# Side-chain changes in a minibinder against a bacterial HIT domain protein

The target was a bacterial protein containing a histidine triad (HIT) domain.

Target sequence: MNSDFYCDSILSGRVPFVTIAESSGVLAFEHTQPTWEIHIVVIPKQHVRQLIEVQDAALFGEIFTLMSGIIMDRGFAETNYKIITNGGSYQSTQHLHFHLVSGKPLDPGNPAQSGEMMV

Its site included helical Phe5 and Tyr6, a loop running from Gly13 to Pro16, and a polar region around Asn86, Ser92, His97 and His99.

The starting minibinder, 66 residues long: KTYTKKEASKVMAKGLKNKGDPAKLAKAAKKMMKVLASISIKDAREVNRKNKEASELLLGQLLKSQ

This is the structural model for those sequences.
Amino acid sequence: MNSDFYCDSILSGRVPFVTIAESSGVLAFEHTQPTWEIHIVVIPKQHVRQLIEVQDAALFGEIFTLMSGIIMDRGFAETNYKIITNGGSYQSTQHLHFHLVSGKPLDPGNPAQSGEMMV
Amino acid sequence: KTYTKKEASKVMAKGLKNKGDPAKLAKAAKKMMKVLASISIKDAREVNRKNKEASELLLGQLLKSQ
Repeated sequence: MNSDFYCDSILSGRVPFVTIAESSGVLAFEHTQPTWEIHIVVIPKQHVRQLIEVQDAALFGEIFTLMSGIIMDRGFAETNYKIITNGGSYQSTQHLHFHLVSGKPLDPGNPAQSGEMMV
Repeated sequence: KTYTKKEASKVMAKGLKNKGDPAKLAKAAKKMMKVLASISIKDAREVNRKNKEASELLLGQLLKSQ
């Protein structure tokens, strides 16, 4: 019934992951089946289901500050990056999450990776 | 049903055998999570540490539809 594996498996520590960056309220970790050459998953530690449910703008500030730091530290501003968050019917897990990606898509036939379907 | 650490480790190793078959791997990942959820966090960490490749496949399966 609980579909929030970010809380139940990741934040709980039940399933291990490689941390990329972390702040008091935000965790960024490595995707282990990446769809881009660099694929980082970024989540609030709070159980916030959807983008539209965020009530405190400071949380958005913390999320984007962490991602901006990664982009600067890793040099993605000099190459490329996308920040993606899936909402509505595109969102399968009800825990707000962002994809910070860089480099070439690993499955170029996938519309989500080609850029033609993403706005 | 509860599982021992040894039984959990067995499930992880067995699930890894499916890494070449997406449908079987997705099914195996569900069982891996069921088993890992039935033991303590400390034991889950140890099982995952001893089964690193299976744990990475499991995480990838959990993330795949995101």

All structures and binding effects described here were computed, and none was measured. Each design changed binder residues in the parent, meaning the best design up to that point.

1. Lysine was put in place of Ala44, which grazed target Arg14 from helix 3. The variant was predicted to bind less favorably than the parent and was discarded. Its placement was uncertain, but repulsion between lysine and arginine was a plausible cause.

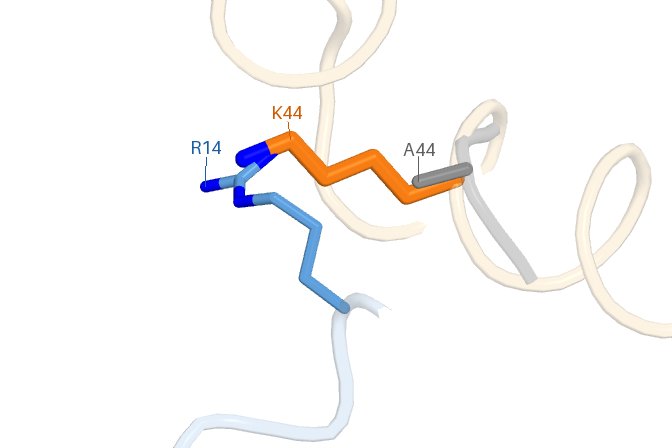
Lysine (orange) in place of Ala44 (gray), overlaid on the parent's pose beside target Arg14 (blue). Only one of the repeated predictions is pictured each time, with dashes for its possible hydrogen bonds; the description keeps to bonds found in a majority of the models.

2. Methionine went in place of loop residue Ile39, whose backbone hydrogen-bonded to target Arg14, and leucine in place of Ile41, which rested against that arginine from helix 3. The changes brought a decline in predicted binding, and the parent stayed. No reliable structure emerged to explain it.

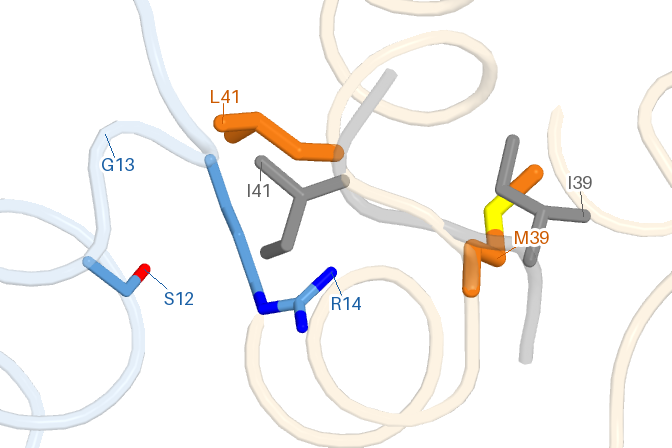
Methionine and leucine in place of Ile39 and Ile41, with target Ser12, Gly13 and Arg14.

3. This design had leucine in place of Ile41, isoleucine in place of Leu59 in helix 4, and aspartate in place of Ser65 in the tail. On the target, Ile41 had touched Arg14, Leu59 had met Val15, Phe17 and Thr32, and Ser65's backbone had bonded to Ser92. The changes pushed predicted binding sharply upward, giving a new parent with a shifted pose. Leu41 added target Gly13, while Ile59 exchanged target Phe17 for Phe5 and Pro16. Asp65 hydrogen-bonded to target Asn86, His97, His99 and the Ser92 backbone. Its carboxylate probably suited these hydrogen-bond donors, although this comparison isolated no single change.

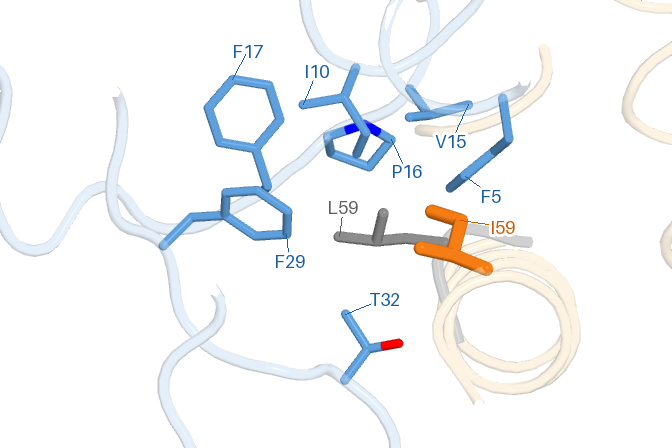
Isoleucine in place of Leu59, among target Phe5, Ile10, Val15, Pro16, Phe17, Phe29 and Thr32.

4. Aspartate was put in place of Ala37, a helix 2 residue just within reach of target Arg14. The variant was predicted to bind far less favorably and was dropped. It could not be placed reliably, though repulsion from nearby target Asp8 may have contributed.

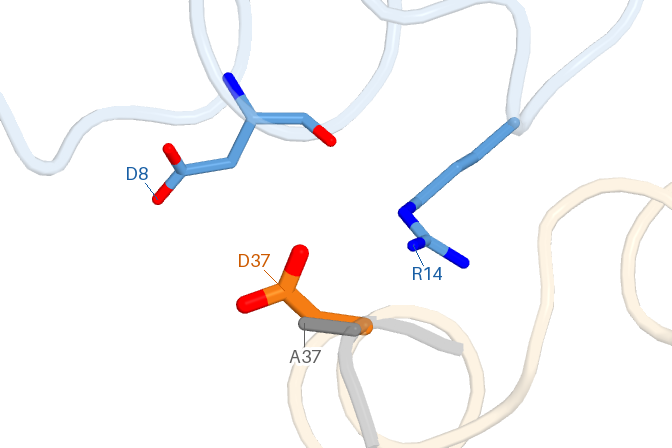
Aspartate in place of Ala37, overlaid on the parent's pose with target Asp8 and Arg14.

5. Methionine alone went in place of Ile39, whose backbone bonded to target Arg14. The result was an improvement in predicted binding, and the change was kept. The backbone bond persisted, and binder Asn48 gained contact with target Val15. Since Met39 with Leu41 had fared worse in design 2, the benefit seemed indirect and dependent on the surrounding sequence.

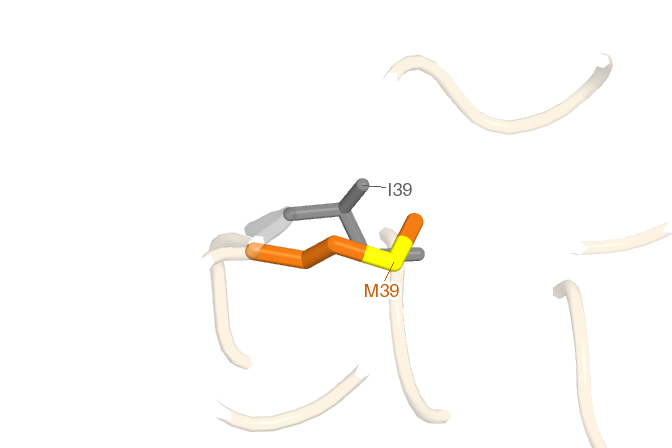
Methionine in place of Ile39, with no target residue near enough to draw.

6. Aspartate went in place of Asn48 in helix 3, and histidine in place of terminal Gln66. Asn48 had bonded to the target's Arg14 backbone and touched its Val15 and Pro16; Gln66 had bonded to target Tyr90 and Ser92. The pair drove computed binding far downward and was rejected. No dependable pose resulted, but aspartate's inability to donate a hydrogen bond was one possible cause.

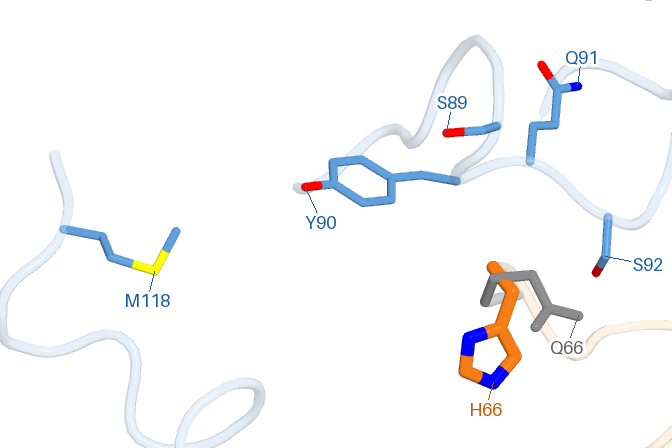
Histidine in place of Gln66, near target Ser89, Tyr90, Gln91, Ser92 and Met118.

7. Arginine was put in place of Ser55, which brushed target Pro16 from helix 4. Modelled binding was much less favorable, so serine stayed. Arg55 lay against that proline, but binder Ile59 lost target Pro16 and Thr32, and binder Asn48 lost target Val15. The long side chain apparently disturbed its neighbors' packing.

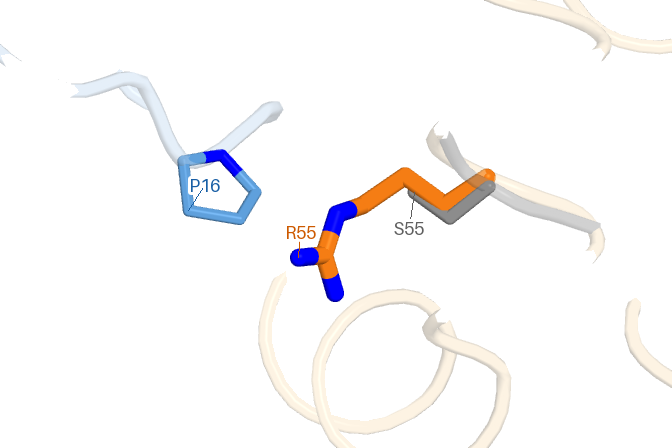
Arginine in place of Ser55, beside target Pro16.

8. Glutamine went in place of Arg45 in helix 3, which hydrogen-bonded to the backbone of target Gly13. This produced no appreciable shift in predicted binding, and the parent was retained. Glutamine made the same bond, suggesting that the positive charge mattered little.

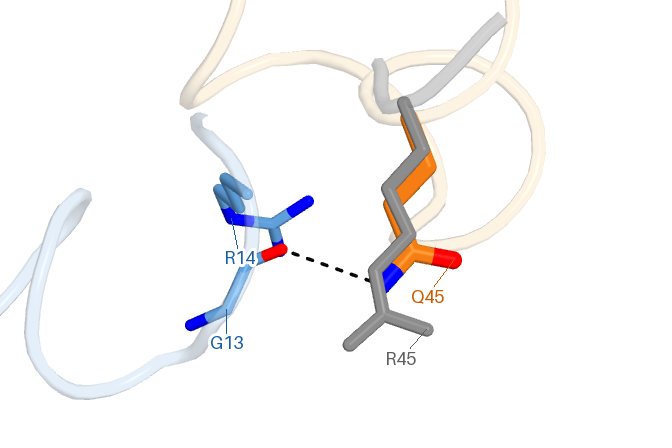
Glutamine in place of Arg45, with target Gly13 and Arg14.

9. Methionine went in place of Leu36 in helix 2, whose backbone bonded to target Arg14, and phenylalanine in place of Leu57 in helix 4, which skimmed target Gln33. Together they moved predicted binding upward and were carried forward. Met36 kept the bond and reached target Val15, whereas Phe57 remained peripheral. The flexible methionine's nonpolar contact may have helped, but neither change was tested alone.

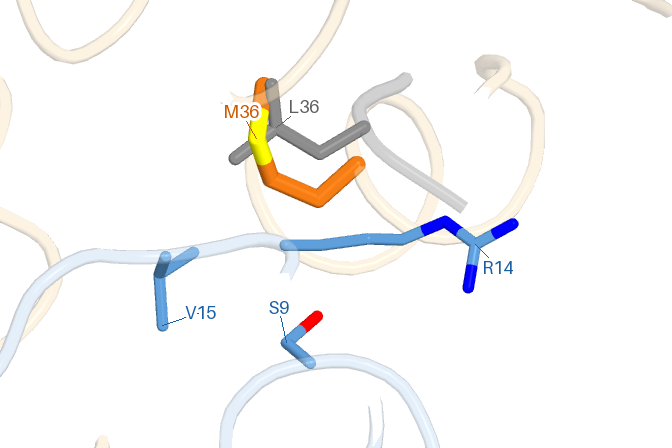
Methionine in place of Leu36, near target Ser9, Arg14 and Val15.

10. This design had phenylalanine in place of Leu41, glycine in place of Arg45 and leucine in place of Phe57. Leu41 had rested on target Gly13 and Arg14, which Arg45 only grazed, and Phe57 had brushed target Gln33. The variant was computed to bind far less favorably and was set aside. Its pose was unresolved; aromatic bulk or a glycine-weakened helix could have been responsible.

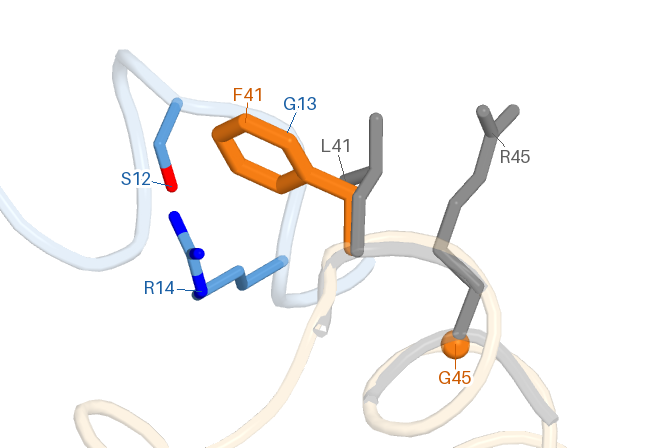
Phenylalanine and glycine in place of Leu41 and Arg45, overlaid on the parent's pose with target Ser12, Gly13 and Arg14.

11. Leucine went in place of Met36, glutamate in place of Leu41 and serine in place of Asp65. Met36 and Leu41 had held the target's Gly13 to Val15 stretch, and Asp65 its Asn86, Ser92, His97, His99 and Val119. A steep decline in predicted binding followed, and the parent stood. Both nonpolar packing and hydrogen bonding may have suffered, though no trustworthy structure was available.

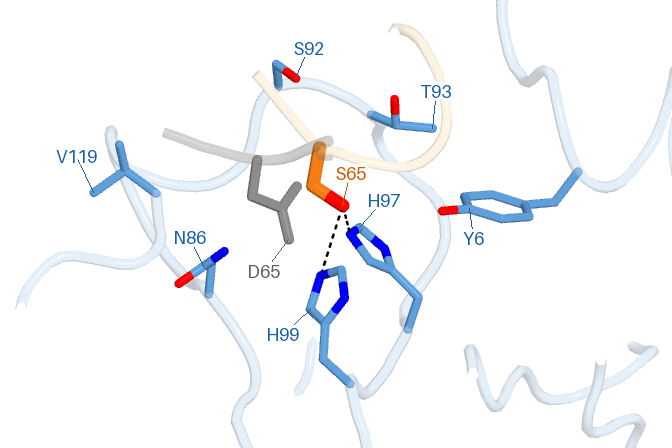
Serine in place of Asp65, with target Tyr6, Asn86, Ser92, Thr93, His97, His99 and Val119.

12. Leucine went in place of both Ile59 and Lys64, and serine in place of Asp65. On the target, Ile59 had contacted Phe5, Val15, Pro16 and Thr32, Lys64's backbone had bonded to Ser92, and Asp65 had engaged the polar region. The changes sent computed binding sharply downward and were abandoned. Without a reliable placement, the serine shared with design 11 was only a suspect.

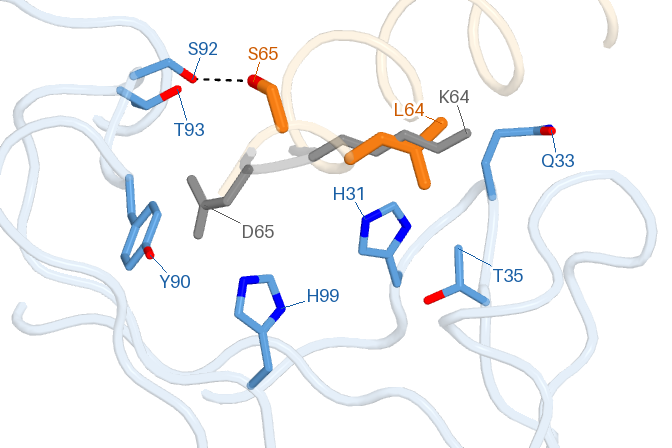
Leucine and serine in place of Lys64 and Asp65, near target His31, Gln33, Ser92 and His99.

13. Serine alone went in place of Asp65, the hydrogen-bond partner of target Asn86, His97 and His99. The variant was predicted to bind far less favorably, so aspartate stayed. Serine merely touched target His99. Binder Leu63 gained a backbone bond to target His31, but binder Lys64 and Gln66 lost their bonds to target Ser92, and Gln66 its bond to target Tyr90. The carboxylate therefore appeared to anchor the whole tail.

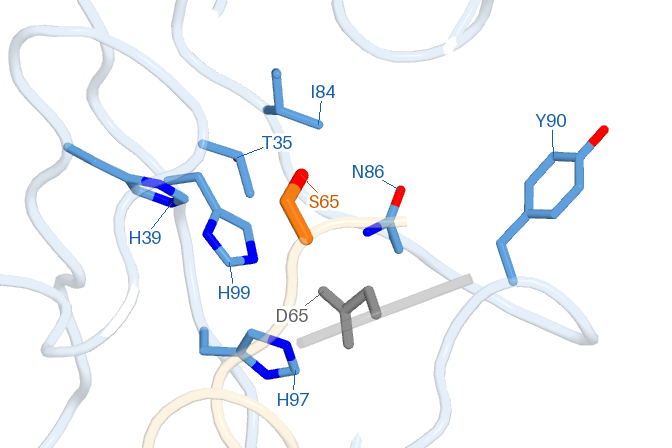
Serine in place of Asp65, with target Thr35, His39, Ile84, Asn86, Tyr90, His97 and His99.

14. This design had glutamate in place of Ala37, isoleucine in place of Asn48 and leucine in place of Lys64. Ala37 had lightly touched target Asp8, Ser9 and Arg14, while Asn48 and Lys64 had bonded to target Arg14 and Ser92, respectively. The result was a large decline in predicted binding, and nothing was kept. Leu64 reached target His31 and Val119, but Glu37 sat against the like-charged target Asp8, Ile48 lacked the hydrogen bond, and binder Met36 and Ile59 lost packing. Repulsion and these losses probably outweighed the added contacts.

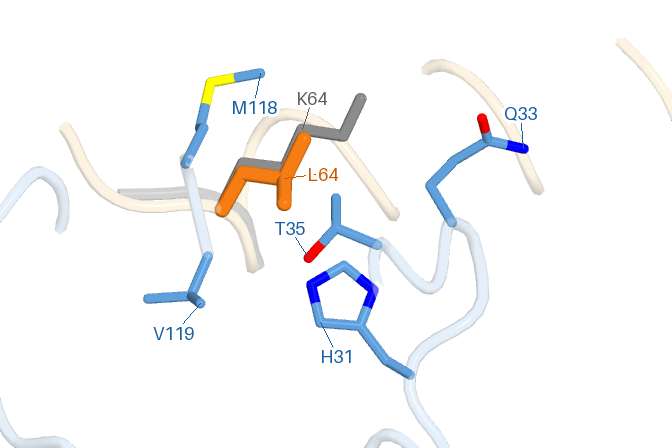
Leucine in place of Lys64, near target His31, Gln33, Thr35, Met118 and Val119.

15. Valine went in place of Arg45, and phenylalanine in place of both Asn48 and Leu62. Arg45 had skirted the target's Arg14 loop, Asn48 had bonded to it, and Leu62 had met target Phe5 and Thr93 from helix 4. The changes pushed modelled binding far downward, leaving the parent unchanged. The pose was uncertain, but as in designs 6 and 14, losing the amide at position 48 may have mattered.

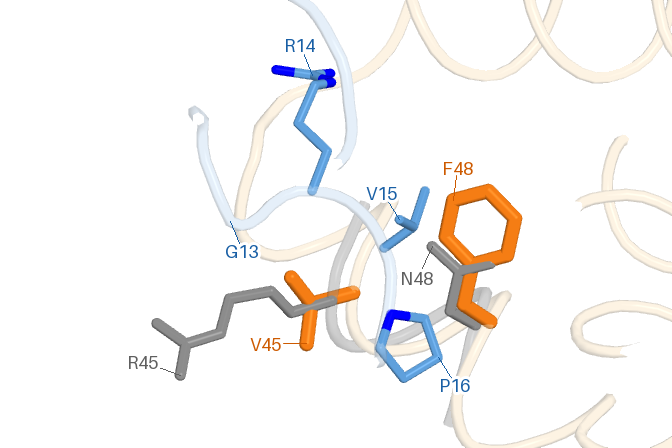
Valine and phenylalanine in place of Arg45 and Asn48, with target Gly13, Arg14, Val15 and Pro16.

16. Leucine went in place of Met36, which contacted target Arg14 and Val15, and methionine in place of Lys64, whose backbone bonded to target Ser92. The variant was predicted to bind less favorably and was not kept. Both backbone bonds survived, and Met64 reached target His31, Gln33 and Met118. However, Leu36 missed target Val15 and binder Ile59 lost target Pro16, suggesting that packing on this loop was worth more.

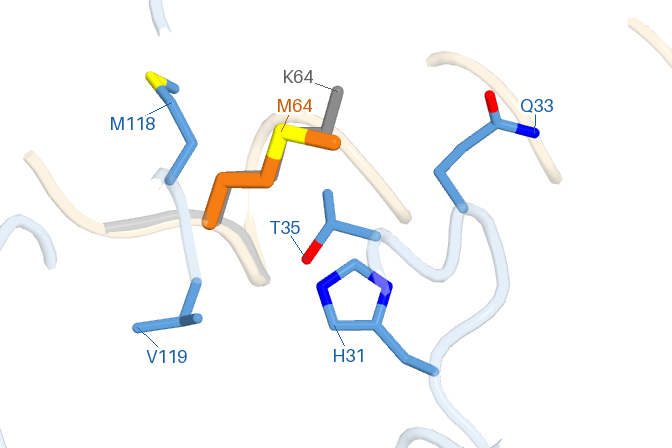
Methionine in place of Lys64, near target His31, Gln33, Thr35, Met118 and Val119.

Design 9 was the best overall, with a confidently modelled interface and far better predicted binding than the start. It carried Met36, Met39, Leu41, Phe57, Ile59 and Asp65.

Final sequence: KTYTKKEASKVMAKGLKNKGDPAKLAKAAKKMMKVMASMSLKDAREVNRKNKEASEFLIGQLLKDQ

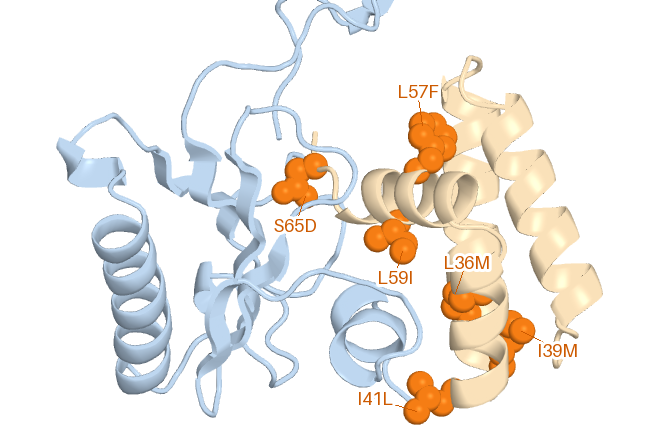
The final complex, with the target pale blue, the binder pale orange and side chains differing from the start as orange spheres.

The predictions favored a binder that held two parts of this target. At the polar region, they favored aspartate at binder position 65, bonding to target Asn86, His97 and His99, with the flanking backbone bonding to target Ser92 and Tyr90. At the target's Gly13 to Pro16 loop, they favored backbone bonds from binder positions 36 and 39, an amide at 48, and nonpolar packing from Met36, Leu41 and Ile59, although these side-chain preferences came from combined changes. Methionine at 39 helped in the shifted pose. Binder Met33, Leu62 and Leu63 completed the nonpolar surface around target Phe5.

The predictions disfavored serine at binder position 65, lysine at 44 and arginine at 55, along with acidic residues at 37 near target Asp8. Added contacts did not pay in designs that also loosened the packing on target Val15 and Pro16.